Interviewer: A tryptophan sits beside a second one in a loop of our target, the bacterial toxin 44 domain-containing protein from Pseudomonas.

The target sequence is: MANPITPPGVSVDENMATAFHKKNVLKAGSAFMYSWFYTQVRNRGPWDYKQISKEYEAFGNFHYGAVGIAAGFSEEVLLRAAGLAQTRAGTDKPEFGRWWGDAPFGDDPVDQYWIKKGISYARFRNY

The starting nanobody is: QVQLQESGGGLVQPGGSLRLSCAASGTTTDLLGVGWYRQAPGKERELVASIFFFVFTTYAESVEGRFTISRDNVKNTLYLQMNSLKPEDTAMYYCRDIITNSWGQGTQVTVSS

The two are predicted to dock like this:
């Protein structure tokens, strides 16, 4: 699968570093990290790249996974949170399951794929 | 390795209330995805209520409006407030850390005249 198209002026590596710095240098607490991260990735948040163009949807999921790992969240939390977000958007999902159940946790399998790629990227970068 | 301990179950009359508690202990748990499940005799275990990321709640249709899930971040404790109880709510109630797939031992709730 080809690399996802990246929005102009956006750096995954910079945003990973920002998230890592908050968690590990500034020692931000768990509640702050969860609130901050949600604010960044939510619909119409600064890191909701699919709102710019649908072509960035794959990048958005990749970015979410990568930055989420750098922020200190587990793969399990990130994948289930994406499923919860899909459920709250009101999508019909019998075949996608529930965020508290088995994969893909209520999320589109394509979105889960790109999130995992972002997770792998962050892990490769030693986050 | 989170350890979960439920309490607060008991016998109550229809229309009554109970508050279940689930105390979490262990080396590192934020309880980011937690829920209450129940299992009535002869039935499968079902999700009753859940809370994710401290704020996103889910309720089974059969309990919505009557049950409220909440948490105390300082005590690391999950609660289920059960109001307007019905005989159909009779079950063993379990708390679960969905992220780690950890379960408590359960607490019995019995609703009868």

How should we read the results?

Designer: All structures and outcomes here are computed rather than measured, so real binding may differ. Mutations are always in the binder, whose numbering is sequential and follows no antibody scheme.

Interviewer: True or false: L32→P in the CDR1 loop, with F52→L, F54→Y and F56→H in CDR2, would outperform the start.

Designer: False, it is predicted to underperform. Neither design settles into a reliable pose, so contacts cannot explain why. The start stays.

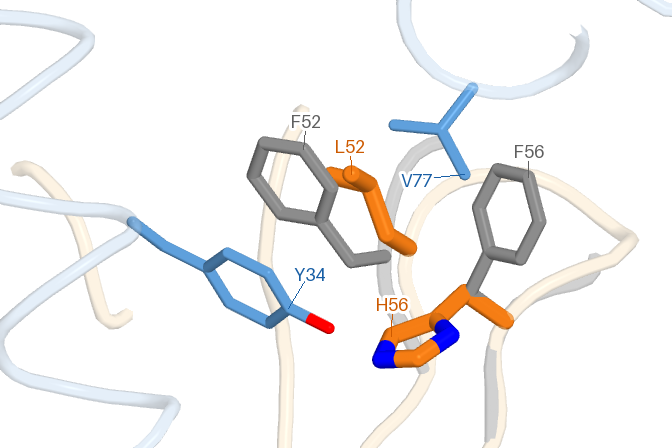
F52→L and F56→H, with old side chains gray, new ones orange, and target Y34 and V77 blue. Throughout, dashed lines are the polar contacts of just the one model drawn; the text counts only contacts that most of the models share.

Interviewer: L32→Y, with S50→M in CDR2, would impair recognition of the target. True?

Designer: Not true; predicted recognition improves, and both mutations carry forward. A credible pose appears, with binder Y32 against target F73 and V77, and binder M50 against target W99. Both larger side chains plausibly cover hydrophobic surface, though neither can take sole credit.

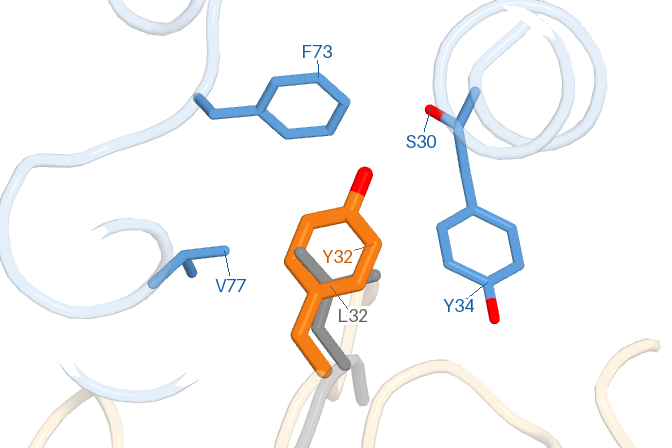
L32→Y beside target S30, Y34, F73 and V77.

Interviewer: Would V55→W in CDR2 and I98→Q in CDR3 tighten or loosen the grip?

Designer: Loosen it, by prediction. Binder V55 only grazes target Y34, while binder I98 rests on target R80, W99 and W100. The variant has no dependable pose; added bulk at 55 or polarity at 98 could be responsible.

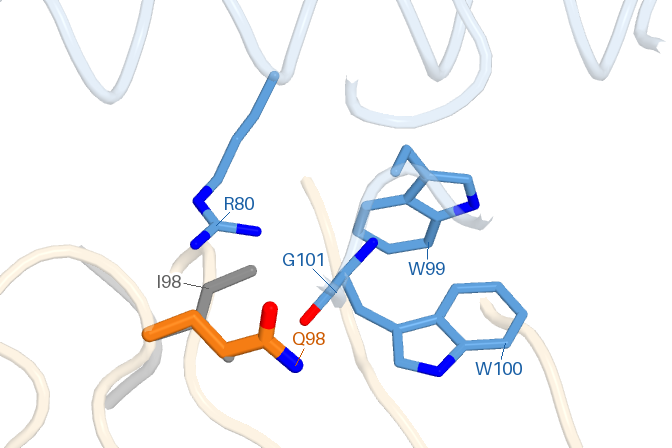
I98→Q near target R80, W99 and W100.

Interviewer: Could I99→H in CDR3 cost the binder some grip?

Designer: No, the modelled grip tightens greatly, making this the best design so far. Isoleucine lies against target E76 and V77. Histidine nestles against target F73, S74 and V77 and hydrogen-bonds to the backbone of G72 and S74, with further bonding to S74, including from its own backbone. Its polar ring probably satisfies backbone groups that isoleucine cannot.

Elsewhere, binder D30 gains a salt bridge to target K23, and binder F52 and F56 reach target V77 and W99, respectively. Binder M50 leaves target W99, and binder I98 leaves target R80 and W100.

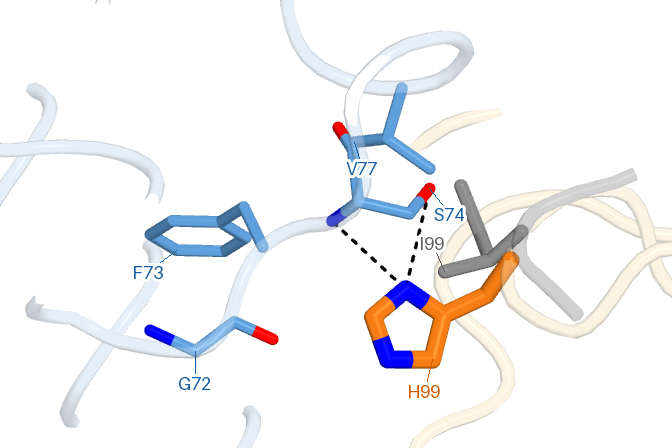
I99→H beside target G72, F73, S74 and V77.

Interviewer: Does binding survive F56→Y, with R96→N in CDR3, intact?

Designer: No, it is predicted to weaken sharply. Tyrosine keeps phenylalanine's contacts with target L84, R88 and W99 and adds a hydrogen bond to Y34. But binder R96's salt bridge to target E76 disappears, and binder H99 loses its own backbone's bond to target S74 and its contact with V77. The bridge may outweigh arginine's repulsion from nearby target R80, though neither mutation is isolated.

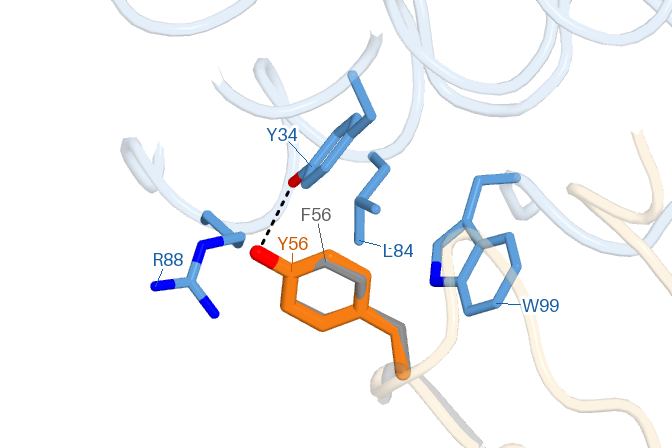
F56→Y among target Y34, L84, R88 and W99.

Interviewer: Suppose someone swaps in T29→R in CDR1, plus Y32→R, F52→M and F56→N. Is that an upgrade?

Designer: No, a large predicted downgrade, with no reliable pose. Binder T29 merely brushes target S30, but the three aromatics cover a patch including target F73, V77, L84 and W99. Removing those rings probably strips out the hydrophobic core of the interface.

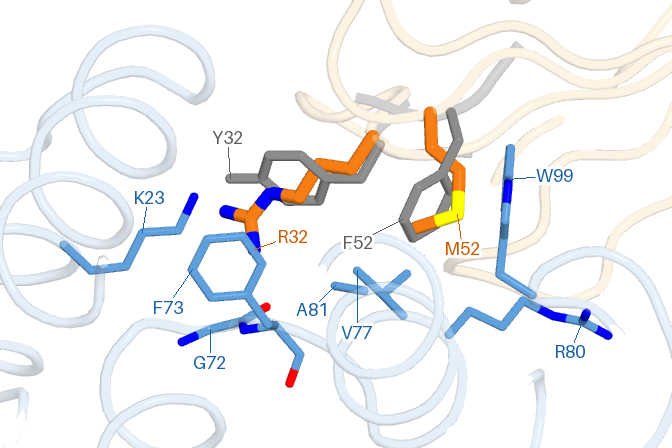
F52→M and Y32→R near target F73, V77, R80 and W99.

Interviewer: True or false: F52→S alone would outperform the best design so far.

Designer: False, it is expected to bind far worse. Binder F52 spans V77, R80, A81 and L84 on a target helix and W99 in the target's loop. Small, polar serine presumably leaves that space empty, and no convincing pose remains.

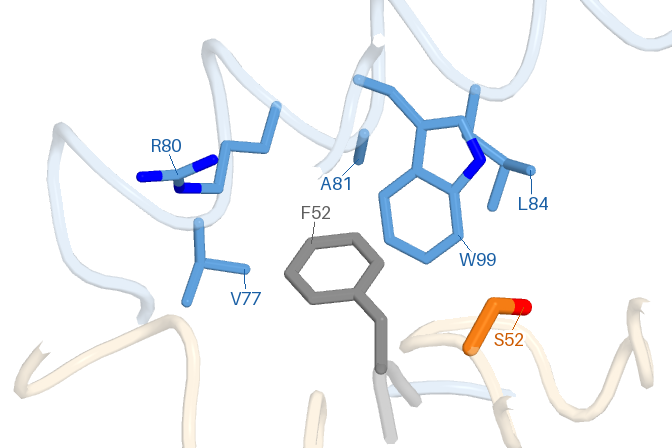
F52→S facing target V77, R80, A81, L84 and W99.

Interviewer: F56→W would impair recognition. True?

Designer: Not true; predicted recognition stays about steady. Either ring lies against target L84, R88 and W99, suggesting room for a larger aromatic but little reward. Phenylalanine stays.

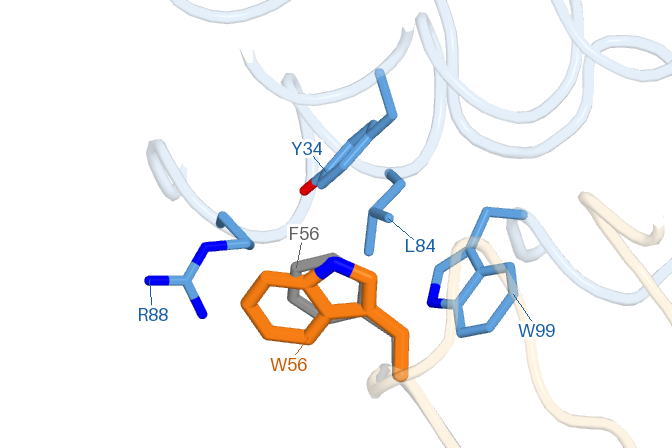
F56→W beside target L84, R88 and W99.

Interviewer: Would F52→I tighten or loosen the grip?

Designer: Loosen it, the predictions say. Isoleucine retains target W99 but loses the helix. Binder M50 picks up target R80, while binder H99 loses target V77 and a hydrogen bond to S74. Hydrophobicity alone seems insufficient without the ring's reach.

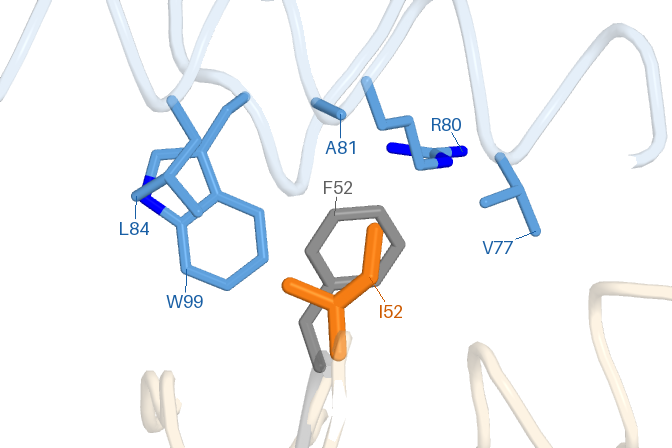
F52→I facing target V77, R80, A81, L84 and W99.

Interviewer: Could F53→A and T58→S, both in CDR2, cost some grip?

Designer: No, the computed grip stays much as before, and neither is adopted. Alanine keeps target Y34 but gives up F73, V77 and A81, while serine, like threonine, touches target W99 and W100. Binder H99 also loses its bond to target G72. The contacts don't explain why these losses cost so little.

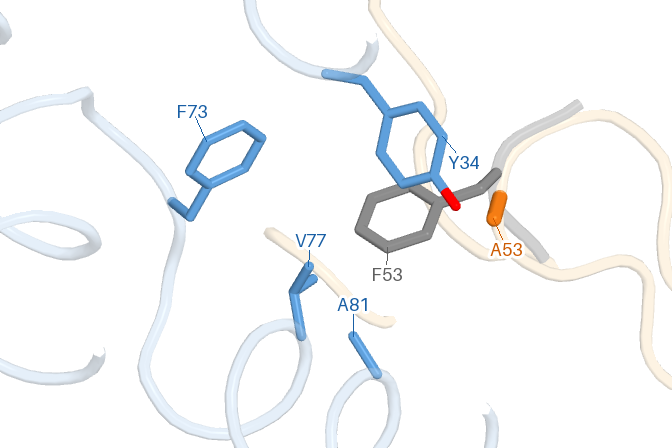
F53→A near target Y34, F73, V77 and A81.

Interviewer: Does binding survive Y32→D and F54→P intact?

Designer: No, predicted binding weakens greatly, and the pose becomes uncertain. Binder Y32 ordinarily covers target S30, F73 and V77, and binder F54 covers target S30, A31 and Y34. Aspartate may bring charge against oily surface, and proline may distort CDR2.

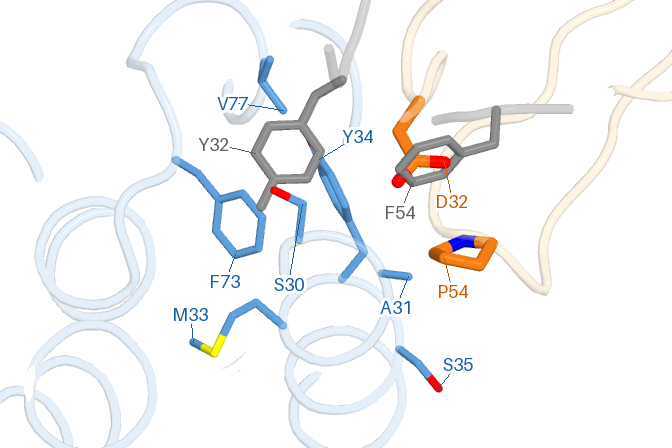
Y32→D and F54→P near target S30, A31, Y34, F73 and V77.

Interviewer: Suppose Y32→F and T58→M go in. An upgrade?

Designer: No, a predicted downgrade. Both positions keep their target partners, and binder I98 even gains target R80, so the contacts offer no clear reason. The missing hydroxyl or methionine's length might matter.

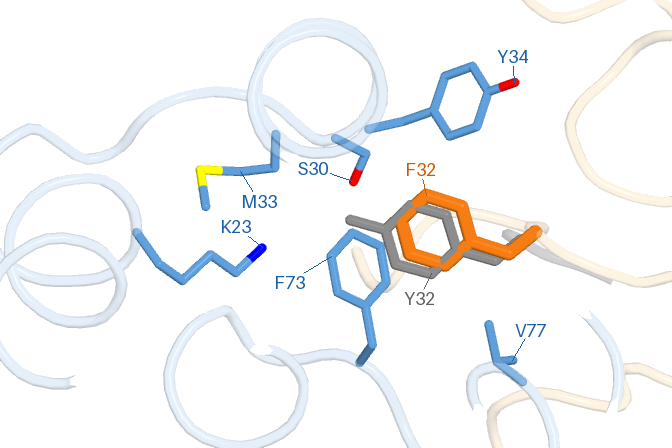
Y32→F beside target S30, F73 and V77.

Interviewer: True or false: F54→G would outperform the best design so far.

Designer: False, it is predicted to underperform. Glycine loses the ring's contacts with target S30, A31 and Y34, and may make the loop floppier. Binder I98 gains target R80, apparently without making up the difference.

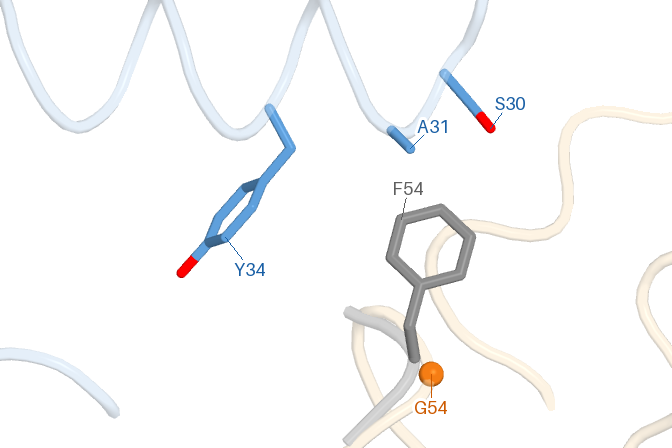
F54→G beside target S30, A31 and Y34.

Interviewer: Y32→D, with F53→Y, F56→K and T57→K in CDR2, would impair recognition. True?

Designer: True, modelled recognition suffers badly, leaving no trustworthy pose. Binder T57 has no lasting contact to lose, but the three original rings meet target residues including F73, V77, L84 and W99. Charges at binder positions 32 and 56 probably suit that surface poorly, though the blame cannot be divided.

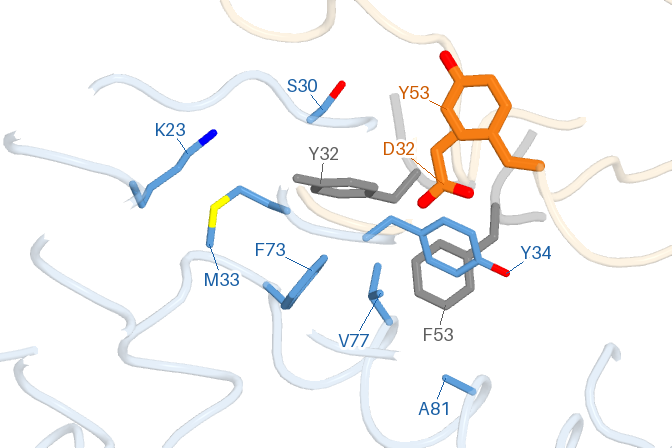
F53→Y and Y32→D near target S30, Y34, F73, V77 and A81.

Interviewer: Would T58→L and I98→N tighten or loosen the grip?

Designer: Loosen it greatly, by prediction. Binder T58 sits against target W99 and W100, and binder I98 against target E76; the variant cannot be placed reliably. Leucine may crowd the tryptophans, or asparagine may remove useful nonpolar packing.

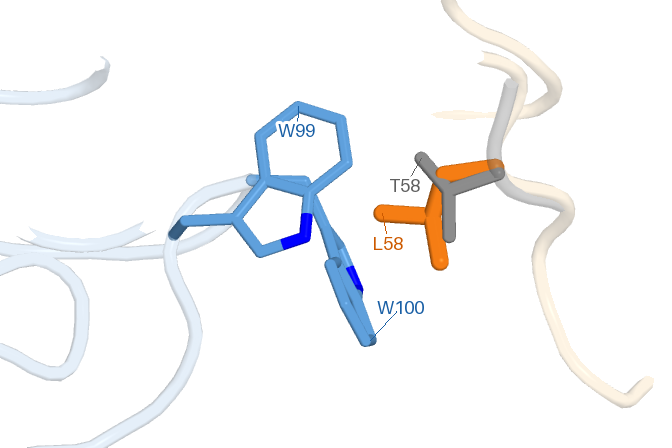
T58→L beside target W99 and W100.

Interviewer: Could F56→H alone cost some grip?

Designer: Yes, the predicted grip loosens. Histidine still meets target L84, R88 and W99, so lost partners don't explain it. A smaller, more polar ring probably covers them less well.

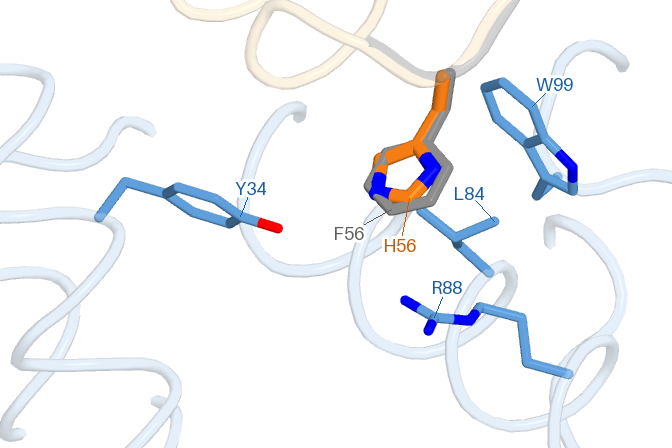
F56→H beside target L84, R88 and W99.

Interviewer: Does binding survive T29→F, F53→L, F56→W and T58→A intact?

Designer: Yes, and it is predicted to improve, making this the best design so far. Binder F29 makes no stable contact. Binder L53 keeps target Y34 and A81 but releases F73 and V77, while binder W56 and A58 keep their predecessors' partners. Binder Y32 gains a hydrogen bond to the backbone of target S30, and binder D30 loses its bridge to target K23. Since F56→W alone ties, the gain probably involves the other mutations or the combination.

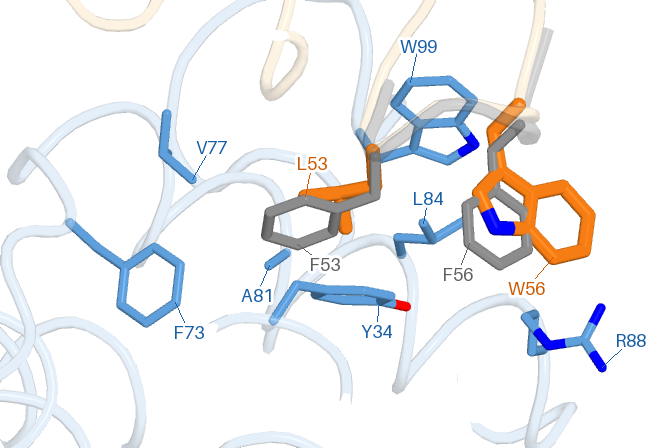
F53→L and F56→W near target Y34, A81, L84, R88 and W99.

Interviewer: Suppose someone swaps in L53→A. Is that an upgrade?

Designer: No, a computed downgrade. Alanine keeps target Y34 but no longer reaches A81. Because alanine is tolerated in the earlier variant with T58→S, the value of that reach seems to depend on the surrounding residues.

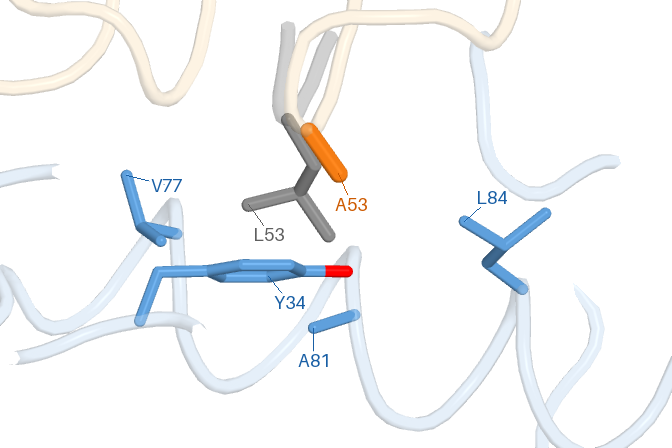
L53→A near target Y34 and A81.

Interviewer: True or false: M50→S, F52→S, W56→F and H99→I together would outperform the best design so far.

Designer: False, predicted binding is far worse, with no reliable pose. The variant gives up binder M50 against target W100, binder F52 against the helix, and the histidine that bonds to target G72 and S74. The single-mutation variants point to positions 52 and 99 more than 56.

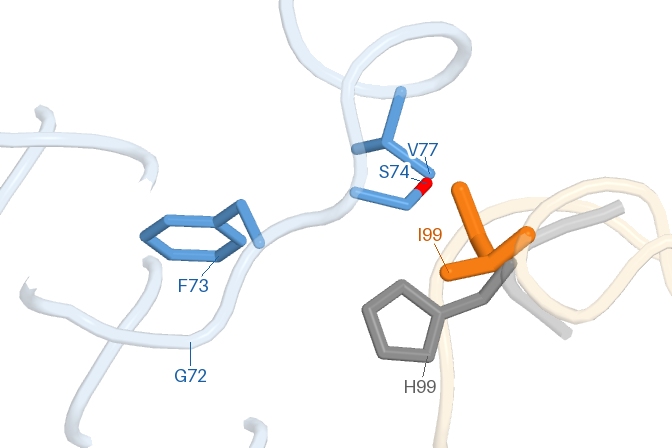
H99→I beside target G72, F73, S74 and V77.

Interviewer: Which design is best overall?

Designer: The one carrying T29→F, L32→Y, S50→M, F53→L, F56→W, T58→A and I99→H. It has a confidently modelled interface and is predicted to bind far better than the start.

Its sequence is: QVQLQESGGGLVQPGGSLRLSCAASGTTFDLYGVGWYRQAPGKERELVAMIFLFVWTAYAESVEGRFTISRDNVKNTLYLQMNSLKPEDTAMYYCRDIHTNSWGQGTQVTVSS

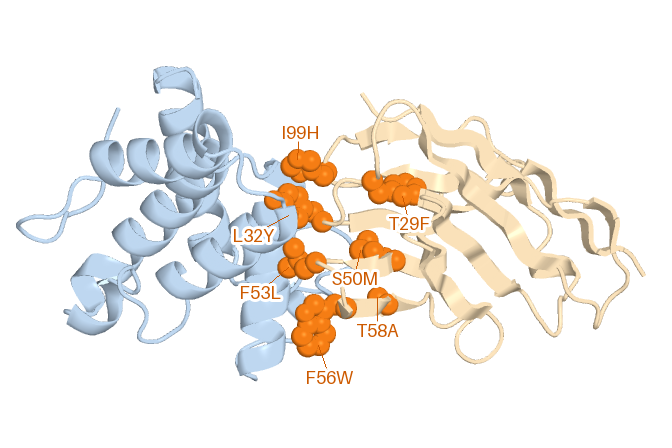
The final complex, with the target pale blue, the binder pale orange, and side chains that differ from the start as orange spheres.

Interviewer: What does this target want from a binder?

Designer: The predictions favor broad hydrophobic coverage with a polar anchor. The clearest preferences are binder F52, bridging the target's helix and W99, and binder H99, hydrogen-bonding to the backbone of target G72 and S74. They also favor phenylalanine or tryptophan at binder position 56, over target L84, R88 and W99, and binder F54 and L53 against target Y34.

With less certainty, since these change only in groups, they favor binder Y32 on target F73 and V77, binder M50 and a small residue at 58 beside the target's tryptophans, and binder R96 and I98 by target E76. They disfavor shrinking binder positions 52 or 54 and placing histidine at 56, and probably also charges at 32 or 56, bulk at 58 and polar side chains at 98.